Target, molybdopterin converting factor subunit 1 from a Thermoplasmatota archaeon: MSEESEVLVKFFASARDIVGKKDLKMEIQQNWKVEDVLETIFKKYPELEEMEDQLLISVNKDRTKKNEVLKDGDEIAVMPPVTGG

Starting design, an 87-residue minibinder: SEEERVKEVLKELSKTAEDYEKGTEAAKAYIKIKGLGLEKEARRMEKKIEMIKEEAKKVDDPSDLEDLIFFLNMMFEIFINSVIKNQ

A model of the two together, with the target as the first chain:
Amino acid sequence: MSEESEVLVKFFASARDIVGKKDLKMEIQQNWKVEDVLETIFKKYPELEEMEDQLLISVNKDRTKKNEVLKDGDEIAVMPPVTGG
Amino acid sequence: SEEERVKEVLKELSKTAEDYEKGTEAAKAYIKIKGLGLEKEARRMEKKIEMIKEEAKKVDDPSDLEDLIFFLNMMFEIFINSVIKNQ
């Protein structure tokens, strides 16, 4: 139980509305990257997948590192594109 | 003017001198870009600023406000880079 890694995913604006909550905790496997987390989320919330190429993603308030392996306690923030515009 | 509106929004979102200075530099770049006939791009950026402003009213956690400030700076950086590459 306590040995599994976990990340916090935060959702802003329309992403929060789609998910129905501002954040969720997700158990991750060894060597998971941001793309693995996003793939899992998109399976649960297909409306987010439709805007995938327009989402802004941060990890620990940093702009980058899709290829970086996630660690226990990492925070991933999801910001959607401007809707209606 | 659109320029004055952008500056006003940035002042409302800036909580420190550093955040305000970053926003002011982006607003100056926005103003110069408007003279280059990129009105549609400038208007899109204004909508992104308004979205951040509205979202900031809905969050109450300081950590979430820091995320929003980060996203705003990222949006300006992307916008400025797009304009530079289209020169």

The target site is built mostly from strands and loops. Its hydrophobic patch comprises F12, L56, A77 and M79 and extends to V82, with the positive side chains of K10, R16, K61 and R63 around it. The binder meets this surface with its second and third helices.

All structures and binding effects here are computed, and however plausible, none has been measured. Each mutant is made from the running best, initially the starting design, and compared with it. Mutations are always in the binder.

## Mutant 1: M75→K

Binder M75, in helix 3, rests against target L56. Consider M75→K, which tends to worsen predicted binding. The lysine still reaches L56, so the likely cost is placing a charged group beside a hydrophobic surface, where it is harder to keep solvated. M75 stays.

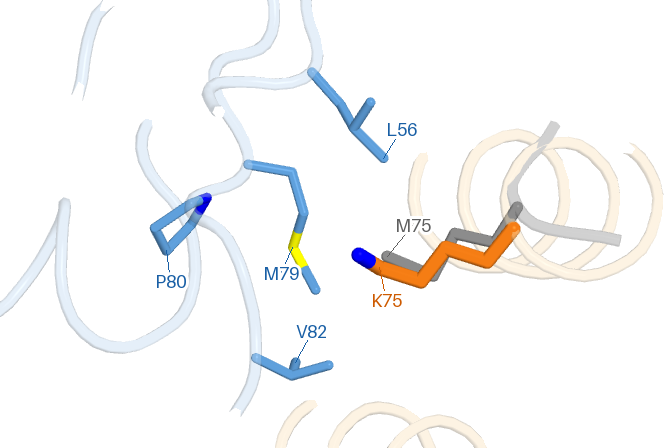
M75→K near target L56, M79, P80 and V82, with the old side chain gray, the new one orange and target residues blue. In every panel, a dashed line is a polar contact in that particular model; the text follows the consensus of the predictions, so the two can differ.

## Mutant 2: K47→N/S63→A/F70→L

Binder K47 in helix 2 grazes target V82 and G84. In helix 3, S63 hydrogen-bonds to target K10 and K61, and F70 lies across target S58, K61, D62 and R63. The computed binding call for this trio is essentially no change.

N47 remains peripheral, A63 makes a backbone hydrogen bond to target K61, and L70 touches only K61. The broad footprint of F70 may be dispensable, though the mutations could offset one another. None is kept.

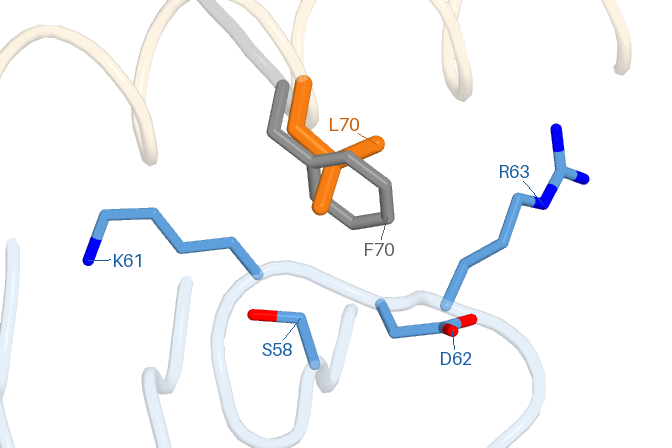
F70→L beside target S58, K61, D62 and R63.

## Mutant 3: L68→G

Binder L68, in helix 3, leans on target F12. Should the binder carry L68→G, its affinity is predicted to fall sharply. No reliable bound arrangement emerges. Glycine removes a hydrophobic side chain and tends to loosen helices, and either effect could be responsible. L68 stays.

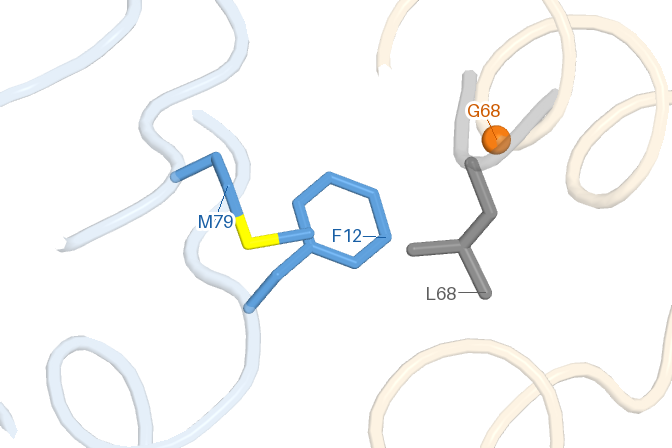
L68→G, laid onto the earlier design's pose, with target F12 and M79.

## Mutant 4: S63→E/D64→Q/M75→K

Along binder helix 3, S63 hydrogen-bonds to target K10 and K61, D64 forms a salt bridge with target K10 and touches F12, and M75 meets target L56. The binder bearing these mutations is predicted to engage far less tightly than the running best does.

Its position on the target is too uncertain to read contacts from. M75→K was unfavorable alone, and the larger loss suggests that one or both of the others add to the damage. The set is dropped.

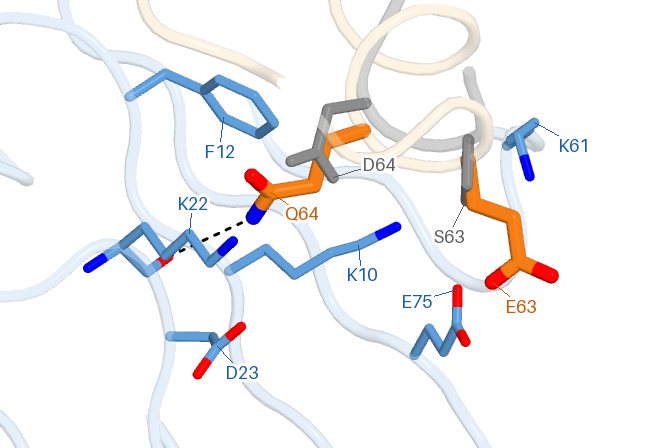
D64→Q and S63→E near target K10, F12, K22 and K61.

## Mutant 5: M51→W/D64→N/D67→E

Binder M51 in helix 2 contacts target M79, P81 and V82. In helix 3, D64 and D67 both pair with target K10, and D67 also pairs with target K61. Consider the three mutations together, which tend to leave modelled binding about where it was.

W51 covers target A13, M79 and V82, and N64 hydrogen-bonds to target K10. E67 keeps the K10 salt bridge, loses the one to K61 and gains a hydrogen bond to target S58. These exchanges may roughly cancel, and the starting design stands.

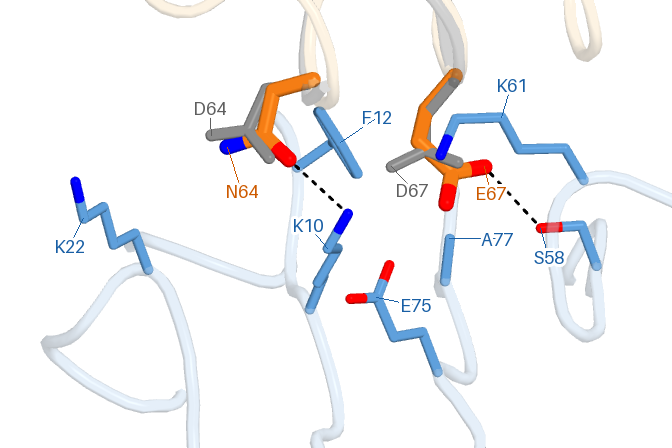
D67→E and D64→N among target K10, F12, S58, K61 and A77.

## Mutant 6: M74→W

Binder M74, in helix 3, sits against target L56 and R63. The predicted binding call for M74→W is a gain.

Tryptophan keeps both contacts and adds target I57, which binder F71 stops touching. Binder M75 also reaches target M79. The broad indole ring probably covers this area better than methionine, since it suits both a leucine and the long side chain of an arginine. This mutant becomes the running best.

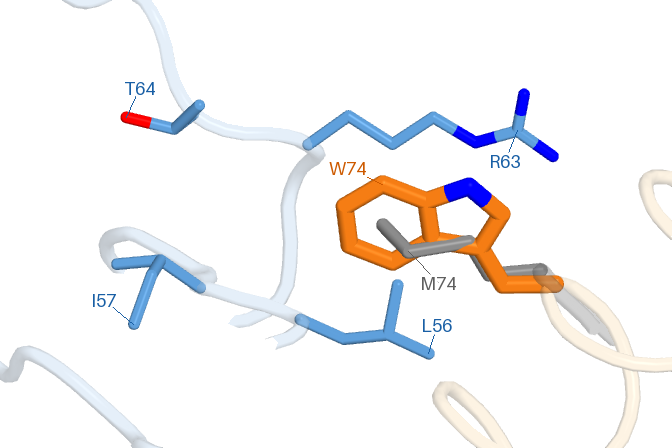
M74→W with target L56, I57, R63 and T64.

## Mutant 7: F71→R

Binder F71, in helix 3, nestles among target F12, L56, S58, A77 and M79. Should the binder carry F71→R, its affinity is expected to drop steeply. The mutant cannot be placed on the target with confidence. Burying a charge among mostly nonpolar residues is the probable problem, and F71 stays.

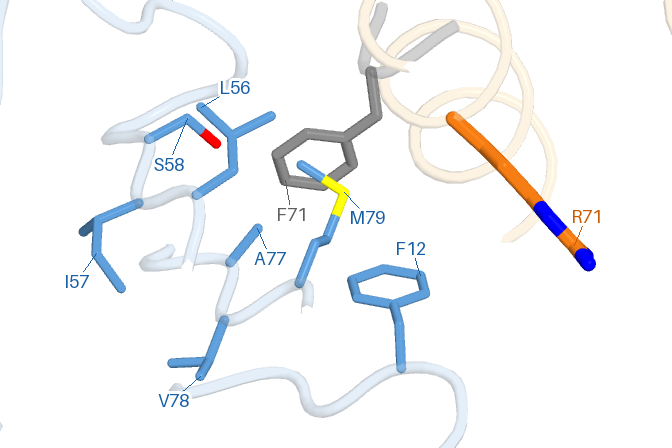
F71→R amid target F12, L56, S58, A77 and M79.

## Mutant 8: E66→A

Binder E66, in helix 3, touches target K61 without forming a salt bridge. The binder bearing E66→A is modelled to engage about as tightly as the running best does. Alanine preserves the contact, which suggests that the carboxylate contributes little despite the nearby positive charge. The mutation is not carried forward.

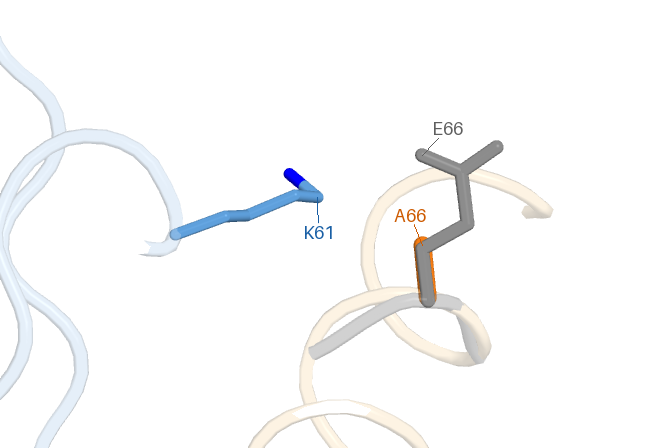
E66→A next to target K61.

## Mutant 9: E55→K/K58→M/F71→L

In binder helix 2, E55 touches target F12 and A13, hydrogen-bonds to the A13 backbone and forms a salt bridge with target R16. Binder K58 lies near that same arginine, while F71 in helix 3 occupies the hydrophobic patch. Consider this combination, which tends to worsen predicted binding greatly.

There is no trustworthy complex to inspect. Reversing the charge facing R16 and shrinking residue 71 could each outweigh any relief from removing the K58 charge. All three are discarded.

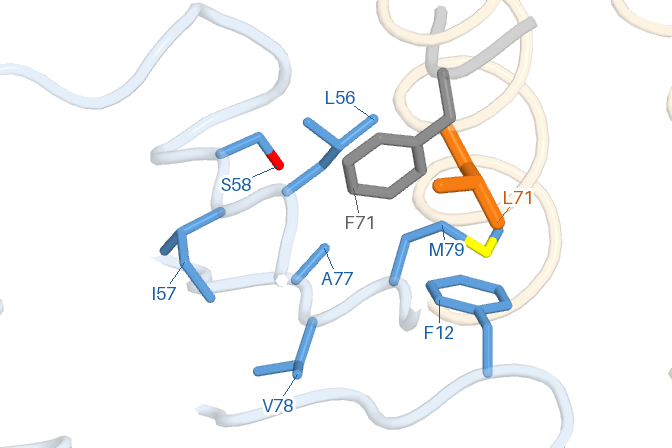
F71→L, laid onto the earlier design's pose, with target F12, L56, A77 and M79.

## Mutant 10: F71→W

Here the ring of binder F71, which contacts target F12, L56, S58, A77 and M79, gives way to a larger one. The computed binding call is a loss.

W71 retains target L56, A77 and M79 but loses F12 and S58, and binder M75 comes away from target M79. The bigger ring apparently cannot seat itself the same way, so shape seems to matter along with hydrophobicity. F71 stays.

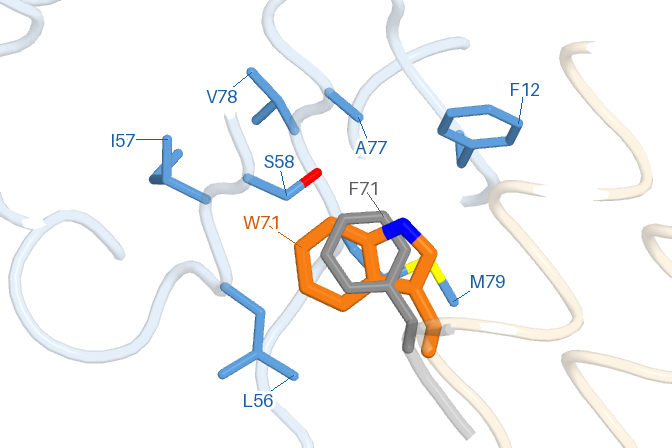
F71→W facing target F12, L56, S58, A77 and M79.

## Mutant 11: S63→N/L68→R/E77→D

In binder helix 3, S63 hydrogen-bonds to target K10 and K61, L68 contacts target F12, and E77 pairs with target R63. Should the binder carry all three mutations, its predicted affinity will fall a long way.

The binding mode is unresolved. Arginine in place of a leucine against F12 is a reasonable suspect, given the glycine result there, but the other mutations may contribute. The running best is unchanged.

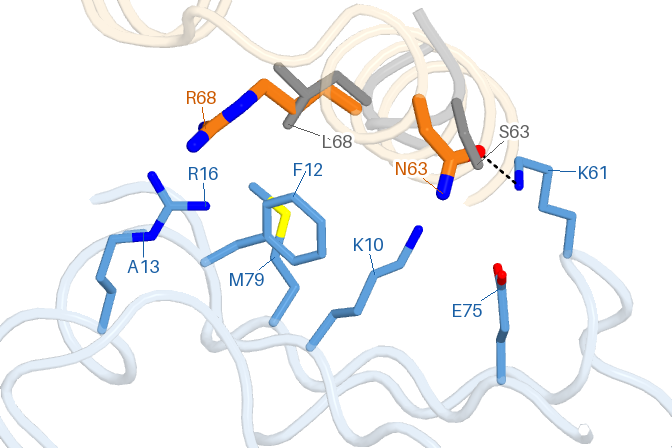
S63→N and L68→R near target K10, F12, R16 and K61.

## Mutant 12: F71→V

Binder F71, spanning the patch from target F12 to L56, is exchanged for a small branched residue. The binder bearing F71→V is predicted to engage far less tightly than the running best does.

Valine reaches only target L56 and M79, giving up F12, S58 and A77, and binder M75 again loses target M79. Valine is probably too short to fill the space, and it is also a poorer helix former. It is not kept.

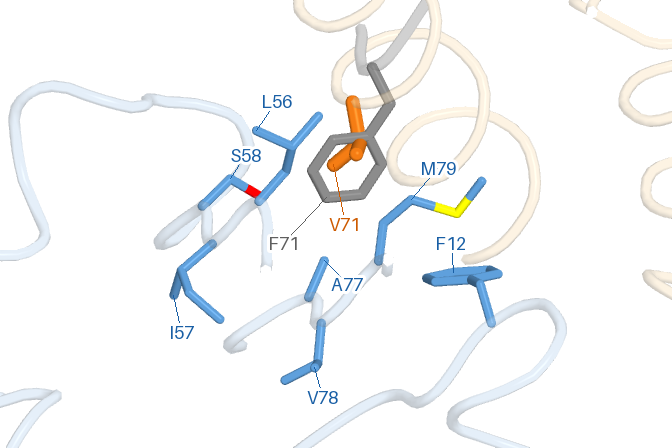
F71→V with target F12, L56, S58, A77 and M79.

## Mutant 13: K48→L/E55→I/L68→V

In binder helix 2, K48 touches target V82 and E55 engages target F12, A13 and R16. L68 in helix 3 also meets target F12. Consider making all three substitutions, which tends to weaken computed binding.

L48 and V68 keep their predecessors' contacts, but I55 touches only target A13, with neither hydrogen bond nor salt bridge. Those lost polar interactions are a plausible cause, though this mutant cannot separate the effects. None is retained.

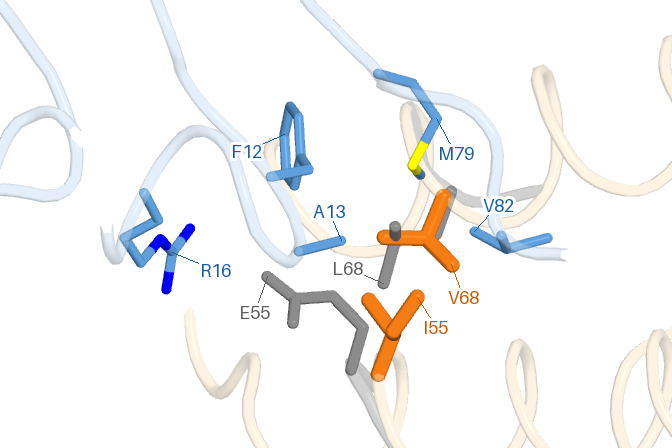
E55→I and L68→V near target F12, A13, R16 and M79.

## Mutant 14: E55→V

This time binder E55, the partner of target R16 and the A13 backbone, changes alone. The predicted binding call for E55→V is a loss.

Like isoleucine, valine keeps only a nonpolar contact with target A13. Binder D64 picks up a salt bridge to target R16, evidently without making up the difference. Glutamate probably suits this spot because it reaches both the backbone and the arginine. E55 stays.

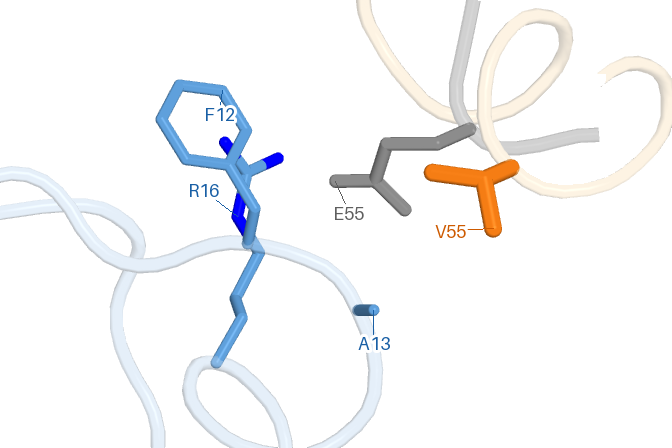
E55→V beside target F12, A13 and R16.

## Mutant 15: K48→Y/F70→V/I78→M

Binder K48 in helix 2 contacts target V82. In helix 3, F70 covers target S58, K61, D62 and R63, and I78 just brushes target L56. Should the binder carry this set, its affinity is predicted to rise substantially.

Y48 spreads over target L56, M79 and V82, V70 keeps only target K61, and M78 remains marginal. Elsewhere, binder R44 meets target V82, binder I52 gains target M79 as M75 loses it, and binder S63 adds a backbone hydrogen bond to target K61. Wider hydrophobic coverage by tyrosine is an attractive explanation, but no mutant isolates it. All three mutations join W74 in the running best.

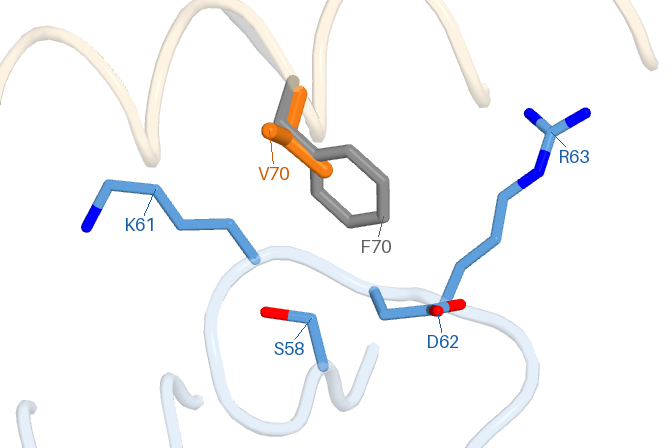
F70→V alongside target S58, K61, D62 and R63.

## Mutant 16: K47→M/D67→W/L68→V

Binder K47 in helix 2 now rests on target V82. In helix 3, D67 forms salt bridges with target K10 and K61, and L68 contacts target F12 and M79. The binder bearing these mutations is expected to engage much less tightly than the running best does.

M47 keeps its contact, and W67 touches a wide area and hydrogen-bonds to target E75. However, both D67 salt bridges vanish, binder S63 loses its bond to target K10, and V68 falls short of target M79. The added surface seemingly cannot replace well-matched charges and packing. The set is dropped.

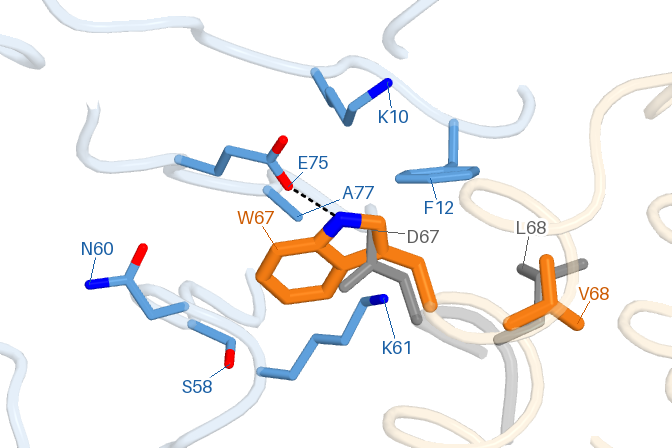
D67→W and L68→V among target K10, F12, K61, E75 and A77.

## Mutant 17: S63→R/D67→Y/F71→Y

In binder helix 3, S63 and D67 both engage target K10 and K61, while F71 contacts target F12, L56, A77 and M79. Consider this triple change, which tends to worsen modelled binding severely.

R63 scarcely reaches target K61, and Y67 trades the salt bridges for a hydrogen bond to target E75. Y71 hydrogen-bonds to the backbone of target L56 and A77 but loses F12. Disrupted pairing with the lysines and the cost of burying a hydroxyl may both contribute. None is kept.

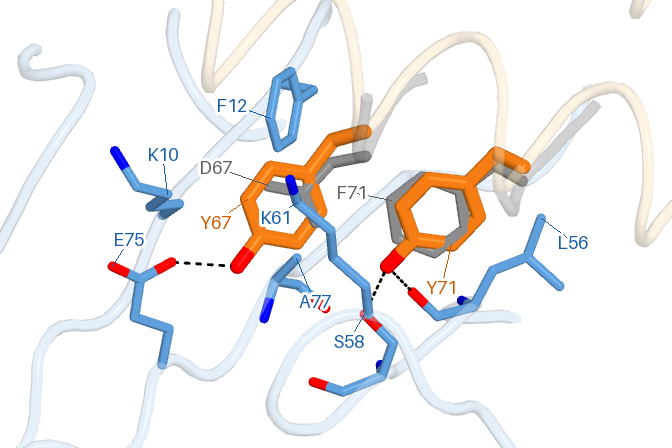
F71→Y and D67→Y with target K10, F12, L56, K61, E75 and A77.

## Mutant 18: E66→T

Binder E66, in helix 3, still lies against target K61. The computed binding call for E66→T is no appreciable change. Threonine keeps the contact, as alanine did, again suggesting that charge matters little here. E66 stays.

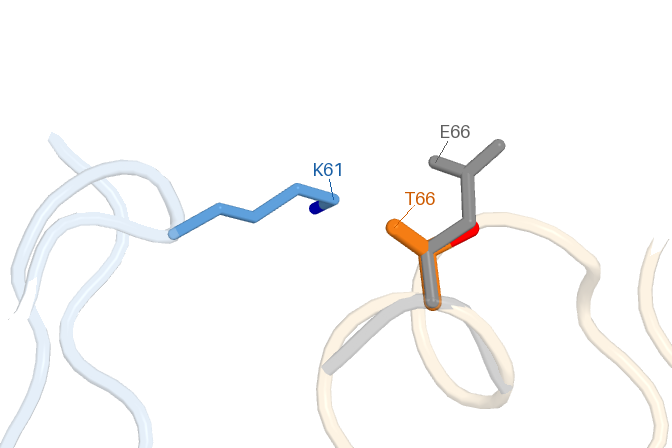
E66→T next to target K61.

## The overall best design

The best design is mutant 15, which carries K48→Y/F70→V/M74→W/I78→M relative to the start. It is predicted to bind far better than the starting design, and its interface is modelled with confidence.

Final sequence: SEEERVKEVLKELSKTAEDYEKGTEAAKAYIKIKGLGLEKEARRMEKYIEMIKEEAKKVDDPSDLEDLIVFLNWMFEMFINSVIKNQ

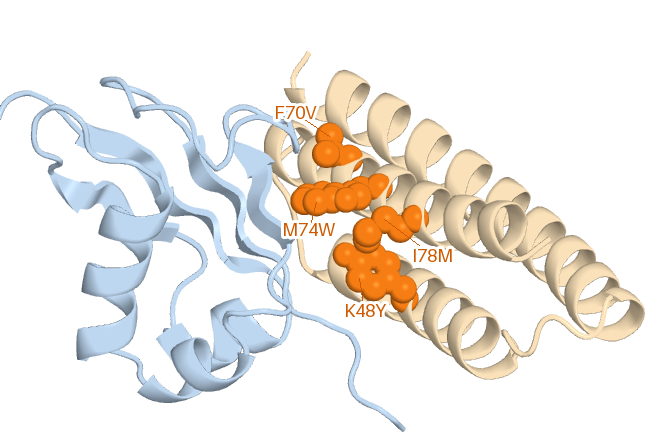
The final complex, with the target pale blue, the binder pale orange and side chains that differ from the start as orange spheres.

## What this target wants

The predictions favor a closely fitted hydrophobic center. Binder position 71 does best with phenylalanine against target F12, L56, A77 and M79, supported by leucine at 68 and by methionine over lysine at 75. There is room for a larger aromatic at 74, where tryptophan against target L56, I57 and R63 is the only gain traced to a single mutation. Tyrosine at 48 is favored in company with V70 and M78.

Around that center, the predictions favor acidic residues that pair directly with the target's positive charges. The clearest case is binder E55 with target R16. An acid at 67 facing target K10 and K61 also looks useful, though that evidence comes from combined mutations. Position 66 is tolerant, and 70 appears not to need a ring.

Avoid positive charges against the hydrophobic patch, glycine at 68, larger or smaller side chains at 71, and nonpolar or aromatic replacements that sacrifice the salt bridges at 55 and 67.